Side-chain replacements in a nanobody against a clostridial DUF6547 protein

The target was a DUF6547 family protein from Clostridium, possibly a single domain of it: MEKGLLYYKEFIDKLVDMSKSCTDANNIKNGSYPKVAVYQNMNAILEKLSQEERQVLSDSIQSCYSSAVFDVLSYLEWLSCCRNMQISIDGEILSSSTFEGFSDDFIGRSNDWEWPK

The starting nanobody, numbered sequentially along its chain, was: EVQLVESGGGLVQAGGSLGLSCSASGLIPGALFNGWYRQAPGKQREFVARIARFGLIFYADTVKGRFTISRDNAKNTVYLQMNSLKPEDTAVYYCSSLVTVNEEYWGQGTLVTVSS

Predicted starting complex, target first:
């Protein structure tokens, strides 16, 4: 296995972790943003919502956040397959064509699929 | 409830053309992508074509130049125009819609048979 394959797997898995770590979704679910002026109006709104309503809104925001990561990866995949874009880390070209491509690999890893051995 | 329904399959001679459509009831506009896949007997399902929500289009190498995917958002319908058909294009064709990172829907499939 070349370093390019290892770095590719790490690249996808890091993006999956980032896509699941939406701080806005967590703040909404837990009922508050930090108590500073910029969030005053949002905190006032959250105080009026039930826990069930906050969970519904939180799930929507988390879904939107994850979908944005997918959209970026879909564009990178298009550039890779149709414009011959390559990404390198420390001089090693990522082996992005080995599996299903940026966006499909992101979907698979987001849904607990295992990297092929 | 999202339901995808393929239509347009049938029997066609090699070199011919066929247009598939995929209509959705309850489909949410702005799905992350809509796509076509196919499965020949005894083979795994394979990617054919995809259109992402910002208009990026992908084709499998085996269909490039012969097939065209398009989408009519007003009709909530995705099309696959298949030209210069070959016997190896014989398969059940499925449309799909990825609505969120965790929610993908599939049609029941439509059979395309290309005779020599």
């Amino acid at each position: 296995m070349e370093k390019g394959l290892l770095y590719y797997k790490e690249f996808i898995d890091k993006l999956v972790d980032m896509s699941k770590s939406c701080t806005d979704a967590n703040n909404i679910k837990n009922g508050s943003y930090p108590k500073v002026a910029v969030y005053q109006n949002m905190n006032a709104i959250l105080e009026k919502l039930s826990q069930e309503e906050r969970q519904v809104l939180s799930d929507s925001i988390q879904s939107c956040y994850s979908s944005a990561v997918f959209d970026v990866l879909s564009y990178l995949e298009w550039l890779s397959c149709c414009r011959n874009m390559q990404i390198s880390i420390d001089g090693e070209i990522l082996s992005s064509s080995t599996f299903e491509g940026f966006s499909d690999d992101f979907i698979g890893r987001s849904n607990d699929w295992e990297w092929p051995k | 409830e999202v339901q995808l329904v393929e239509s347009g399959g049938g029997l066609v001679q090699a070199g011919g053309s066929l247009g598939l459509s995929c209509s959705a009831s309850g489909l949410i506009p702005g799905a992350l992508f809509n796509g076509w896949y196919r499965q020949a007997p005894g083979k795994q399902r394979e990617f054919v074509a995809r259109i992402a929500r910002f208009g990026l289009i992908f084709y499998a190498d085996t269909v490039k130049g012969r097939f065209t995917i398009s989408r009519d958002n007003a009709k909530n319908t995705v099309y696959l125009q298949m030209n210069s058909l070959k016997p190896e294009d014989t398969a059940v064709y499925y449309c799909s819609s990825l609505v969120t990172v965790n929610e993908e829907y599939w049609g029941q499939g439509t059979l395309v048979t290309v005779s020599s």

Every structure and every effect on binding described here came from computation, not experiment.

The first design combined R53K and L56M in CDR2, with no appreciable predicted consequence for complex formation. Lys53 kept the salt bridge that arginine had made with the target's Asp71, suggesting that either positive side chain could serve. Met56, like leucine, lay against the target's Tyr75 and Trp78, and also reached Ser74. The starting sequence remained the running best.

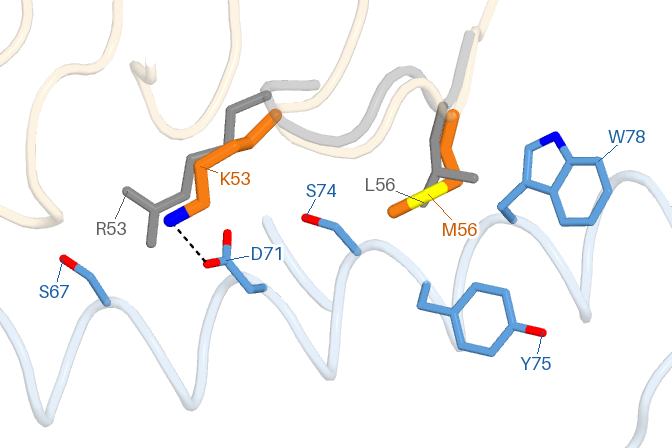
R53K and L56M near the target's Asp71, Tyr75 and Trp78, with old side chains gray, new ones orange and target residues blue. These views use one predicted model apiece and draw its polar contacts as dashes; a bond that most other predictions lack is treated as absent in the text.

Under F33Q, in CDR1, the modelled interface became stronger. Phenylalanine and glutamine both rested on the target's Phe70, so the contacts did not explain the gain, although an aromatic partner was evidently not required there. This design became the running best.

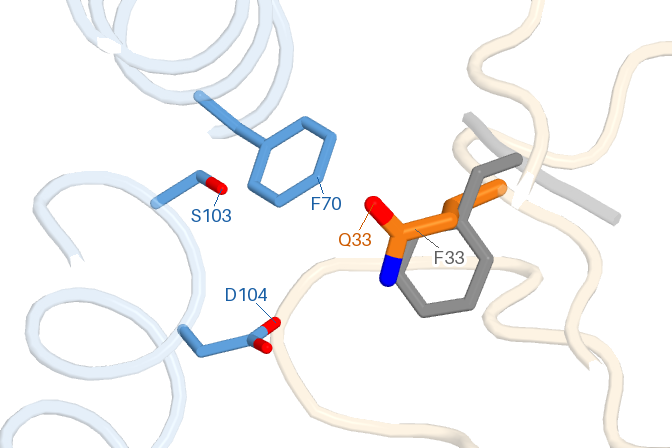
F33Q beside the target's Phe70 and Asp104.

The CDR2 pair R50Y and R53Y was predicted to be highly unfavorable. Arg50 had formed salt bridges with the target's Glu77 and Asp104, and Arg53 with Asp71. The variant could not be placed on the target with confidence, plausibly because neutral tyrosines left these carboxylates without positive partners.

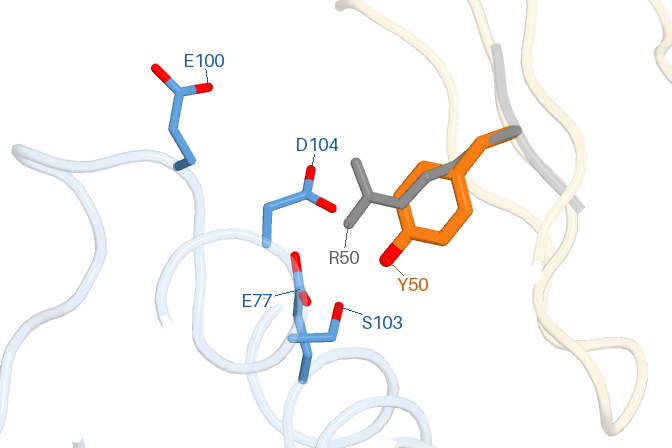
R50Y, overlaid on the earlier design's pose, near the target's Glu77 and Asp104.

Relative to the running best, L56S made the computed interaction neither stronger nor weaker. Leucine had covered the target's Ser74, Tyr75 and Trp78, whereas the small, polar serine met only Trp78. The extra coverage apparently mattered little, and leucine was retained.

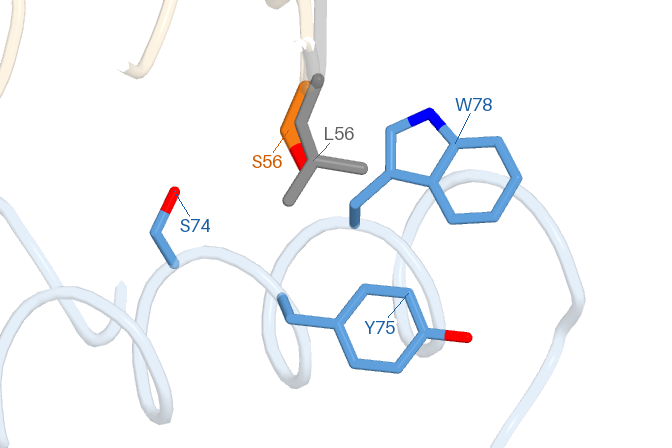
L56S beside the target's Ser74, Tyr75 and Trp78.

With R53K and L56Q, the predicted affinity stayed about where it was. Lysine again paired with the target's Asp71, and glutamine lay on Tyr75 and Trp78. The binder's Arg50 added hydrogen bonds to the target's Ser103 and Glu100 backbone and packed against Asp104, without evident benefit. Neither replacement was kept.

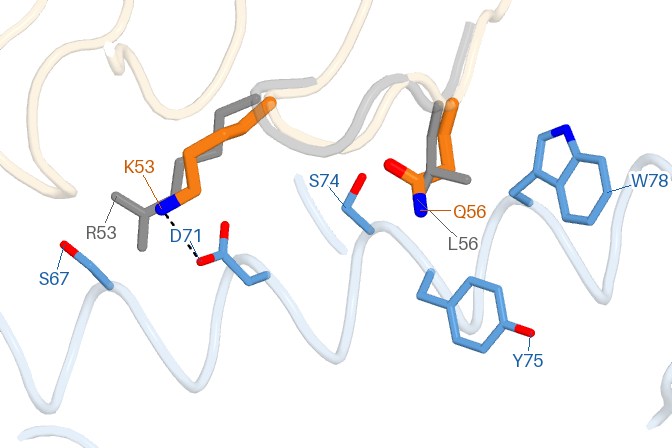
R53K and L56Q near the target's Asp71, Tyr75 and Trp78.

In CDR3, L98I and N102Q together made little difference to predicted complex formation. Isoleucine, branched nearer the backbone, kept leucine's contact with the target's Ile107 but lost Phe70. The longer Gln102 only grazed the target's Asn111, to which asparagine had hydrogen-bonded. Both losses seemed tolerable, and the running best stood.

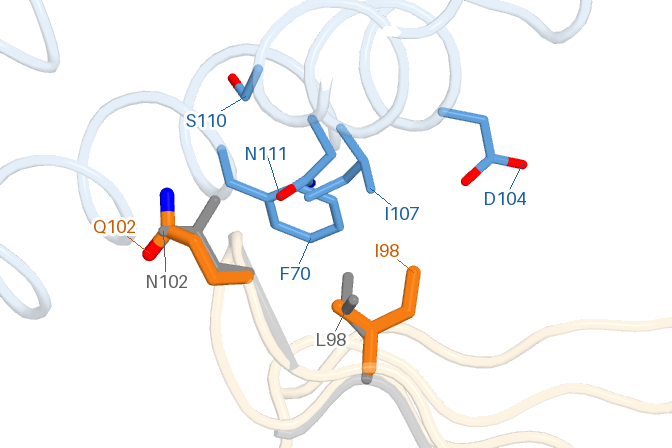
L98I and N102Q near the target's Phe70, Ile107 and Asn111.

Under R50Y alone, the modelled interface became weaker. Tyrosine gave up the salt bridges to the target's Glu77 and Asp104 and merely brushed Ser103 and Asp104, which suggested a need for positive charge. The loss was smaller than when Arg53 had also been replaced, implying that the binder drew on both arginines.

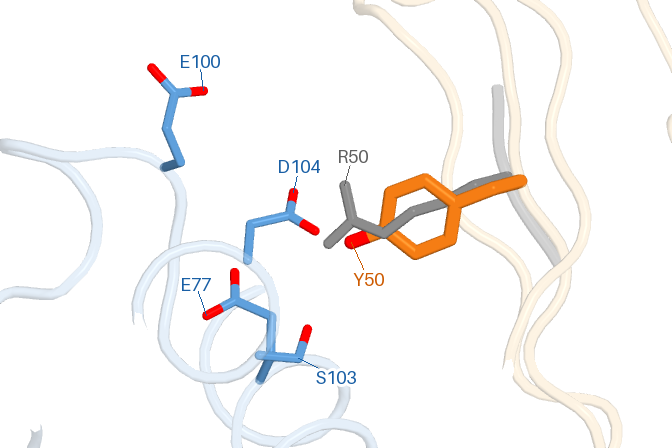
R50Y among the target's Glu77, Ser103 and Asp104.

F58S, in CDR2, was computed to be unfavorable. The phenyl ring had packed against the target's Glu77, Trp78 and Cys81; serine lost Trp78 and scarcely reached the other two. New hydrogen bonds from the binder's Tyr37 and Arg50, to the target's Asp104 and Glu100 backbone respectively, did not compensate. This patch probably needed a broad nonpolar surface.

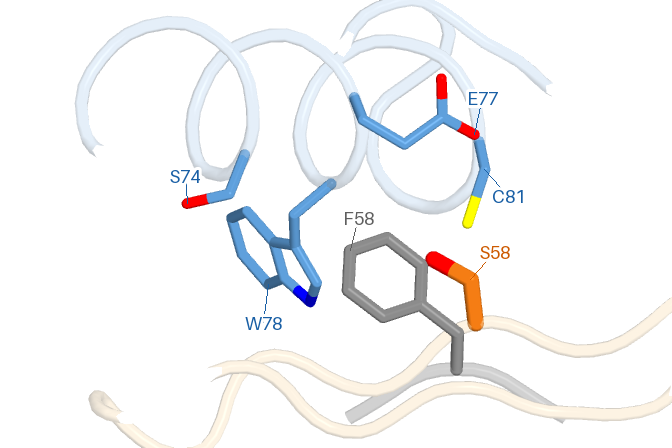
F58S facing the target's Glu77, Trp78 and Cys81.

Relative to the running best, Q33Y with G55D left the predicted interaction essentially unchanged. Tyrosine rested on the target's Phe70 as glutamine had, and the binder's position 55, in CDR2, made no lasting contact before or after. The binder's Arg50 lost its salt bridge to the target's Glu77 at no apparent net cost. The pair was not carried forward.

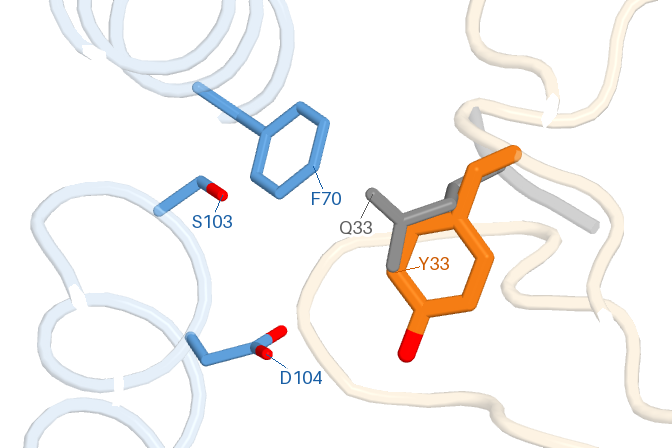
Q33Y near the target's Phe70 and Asp104.

With L32I and R50H, the expected affinity fell. In CDR1, isoleucine kept the target's Phe70 but lost Ser67. Histidine, shorter than arginine and mostly uncharged at neutral pH, made neither salt bridge and only skimmed the target's Asp104. This echoed R50Y, although the two replacements could not be weighed separately.

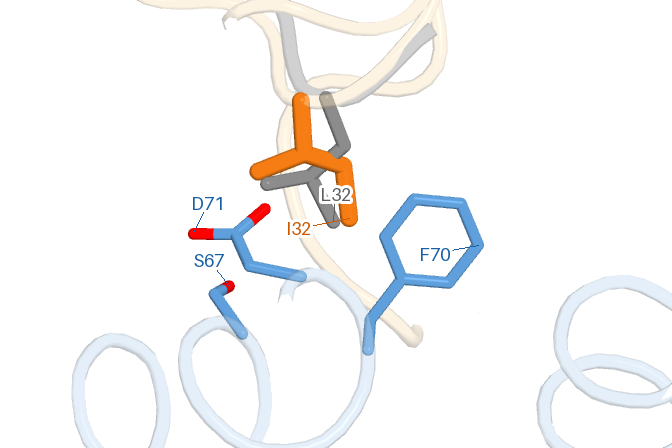
L32I beside the target's Ser67 and Phe70.

The consequence of L32V with Q33R for complex formation was a predicted loss. Valine, like isoleucine, held the target's Phe70 without Ser67. Arg33 stayed on Phe70 and added a salt bridge to Asp104, while the binder's Val101 moved from the target's Ile107 to Phe70. An extra ion pair thus did not ensure a gain, perhaps because the surrounding packing had changed.

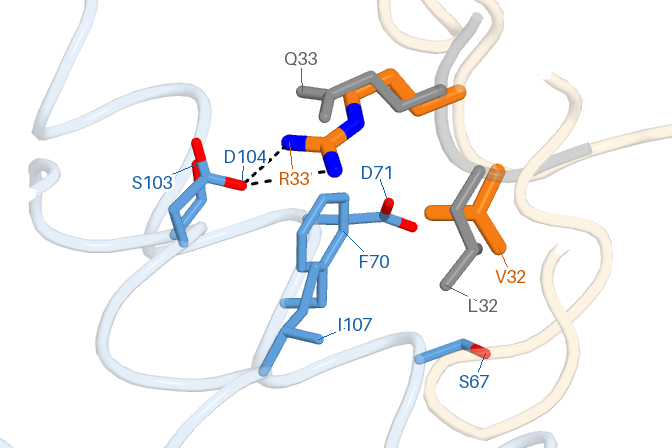
L32V and Q33R near the target's Ser67, Phe70 and Asp104.

Under L56M and the CDR3 replacement E104Q, the modelled interface became stronger. Methionine covered the same target residues as leucine, and the binder's position 104 had no persistent contact as either glutamate or glutamine. The binder's Arg50 gained a hydrogen bond to the target's Ser103 and packing on Asp104, but these had appeared before without benefit. Shedding a negative charge may have suited the acidic target surface, though E104Q was never tried alone. Both replacements entered the running best.

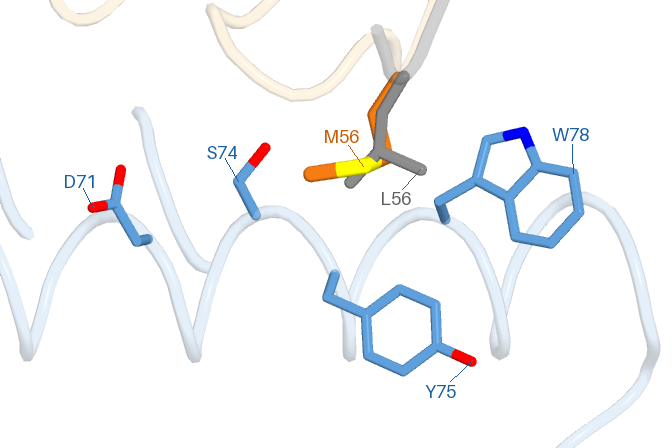
L56M against the target's Ser74, Tyr75 and Trp78.

R50K with A52N, both in CDR2, was predicted to be favorable. Lysine preserved the salt bridges to the target's Glu77 and Asp104 while giving up arginine's other contacts. Alanine had hardly reached the target's Ser74, whereas asparagine hydrogen-bonded to it, and the binder's Met56 withdrew from that serine. Retained charge and an added polar bond offered a plausible joint explanation, and this design became the running best.

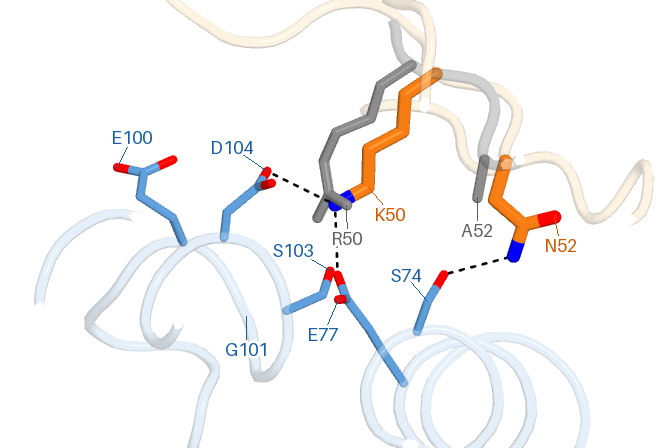
R50K and A52N near the target's Ser74, Glu77 and Asp104.

Relative to that running best, Q33Y alone made the computed interaction weaker. Gln33 by then both rested on the target's Phe70 and hydrogen-bonded to Asp104; tyrosine kept only the packing. Losing that bond might explain why a replacement tolerated earlier, alongside G55D, was costly here.

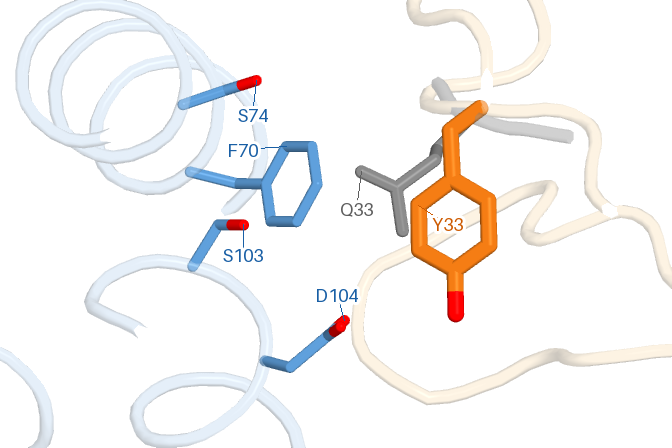
Q33Y beside the target's Phe70, Ser74 and Asp104.

With R53N and V101S, the predicted affinity fell sharply. Neutral Asn53 lost the target's Asp71. In CDR3, Ser101 kept valine's contact with the target's Ser66 and its backbone hydrogen bond to Asn111, but lost the nonpolar Phe106 and Ile107. The binder's Asn102 also lost its bond to Asn111. An ion pair and hydrophobic packing had gone together, so neither could be singled out.

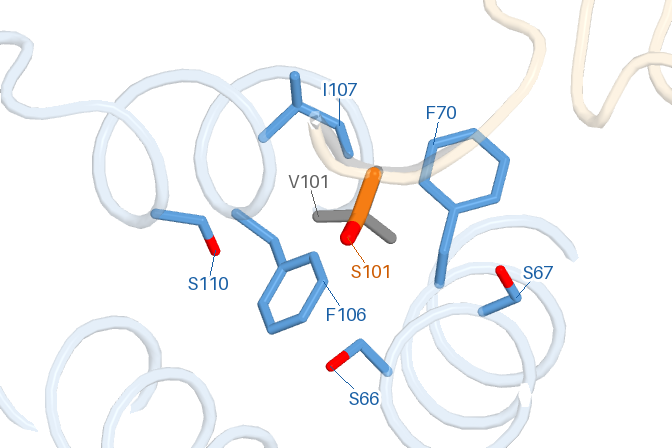
V101S near the target's Ser66, Phe106 and Ile107.

L32F with V101T brought a large predicted loss in complex formation. Phenylalanine kept leucine's contacts with the target's Ser67 and Phe70. Threonine, shaped like valine but bearing a hydroxyl, retained the target's Ile107 and the backbone bond to Asn111, yet traded Ser66 and Phe106 for Ser67. The binder's Asn102 again lost its hydrogen bond. The parallel with V101S suggested that polarity suited this position poorly, although Phe32 may have contributed.

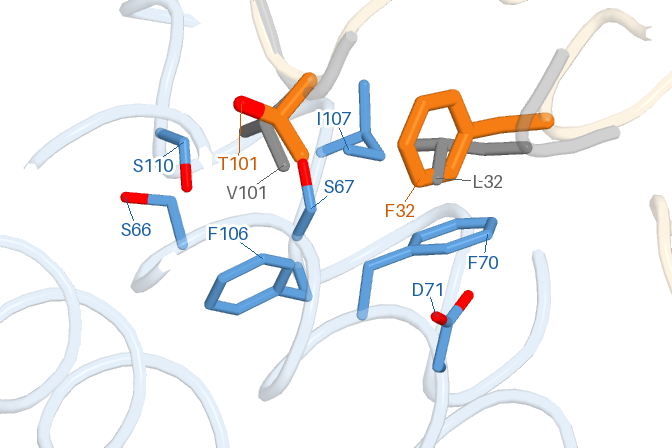
L32F and V101T near the target's Ser67, Phe70, Phe106 and Ile107.

Under L32Y and F58W, the modelled interface became weaker. Tyrosine kept the target's Ser67 and Phe70 and added Asp71, tryptophan met Glu77, Trp78 and Cys81 as phenylalanine had, and the binder's Val101 gained the target's Ser67. The contacts did not account for the decline; the larger rings may simply have fitted less well.

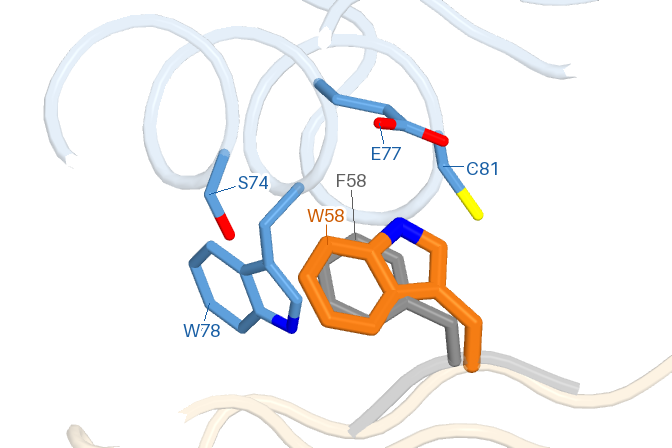
F58W facing the target's Glu77, Trp78 and Cys81.

The best design overall carried F33Q, R50K, A52N, L56M and E104Q. It was predicted to bind far better than the starting nanobody, with moderate confidence in its modelled interface.

Its sequence was: EVQLVESGGGLVQAGGSLGLSCSASGLIPGALQNGWYRQAPGKQREFVAKINRFGMIFYADTVKGRFTISRDNAKNTVYLQMNSLKPEDTAVYYCSSLVTVNEQYWGQGTLVTVSS

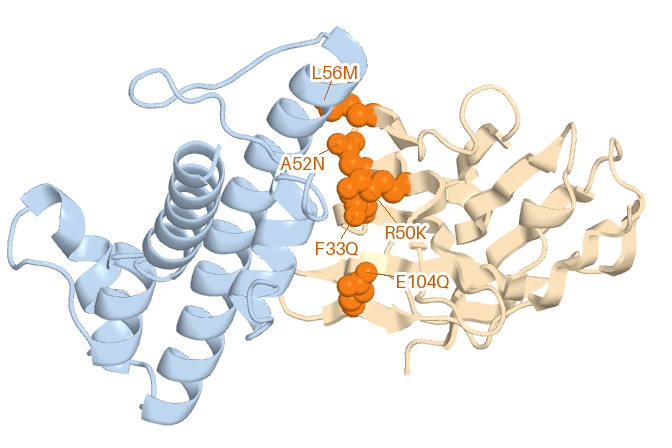
The whole final complex, with the target pale blue, the binder pale orange and side chains differing from the start as orange spheres.

The predictions favored a binder that met this largely helical surface with positive charge and well-fitted nonpolar groups. They preferred lysine or arginine at binder position 50, facing the target's Glu77 and Asp104, and at 53, facing Asp71. The favored packing placed the binder's Phe58 against the target's Trp78 and Cys81, Val101 against Phe106 and Ile107, and Leu32 against Ser67 and Phe70, though the evidence for the last two came only from paired replacements. Amides suited binder position 33, near the target's Asp104, and apparently 52, near Ser74, while position 56 tolerated varied side chains. The predictions argued against neutral residues at binder positions 50 and 53, a small polar residue at 58, a hydroxyl at 101, and aromatic rings in place of Gln33.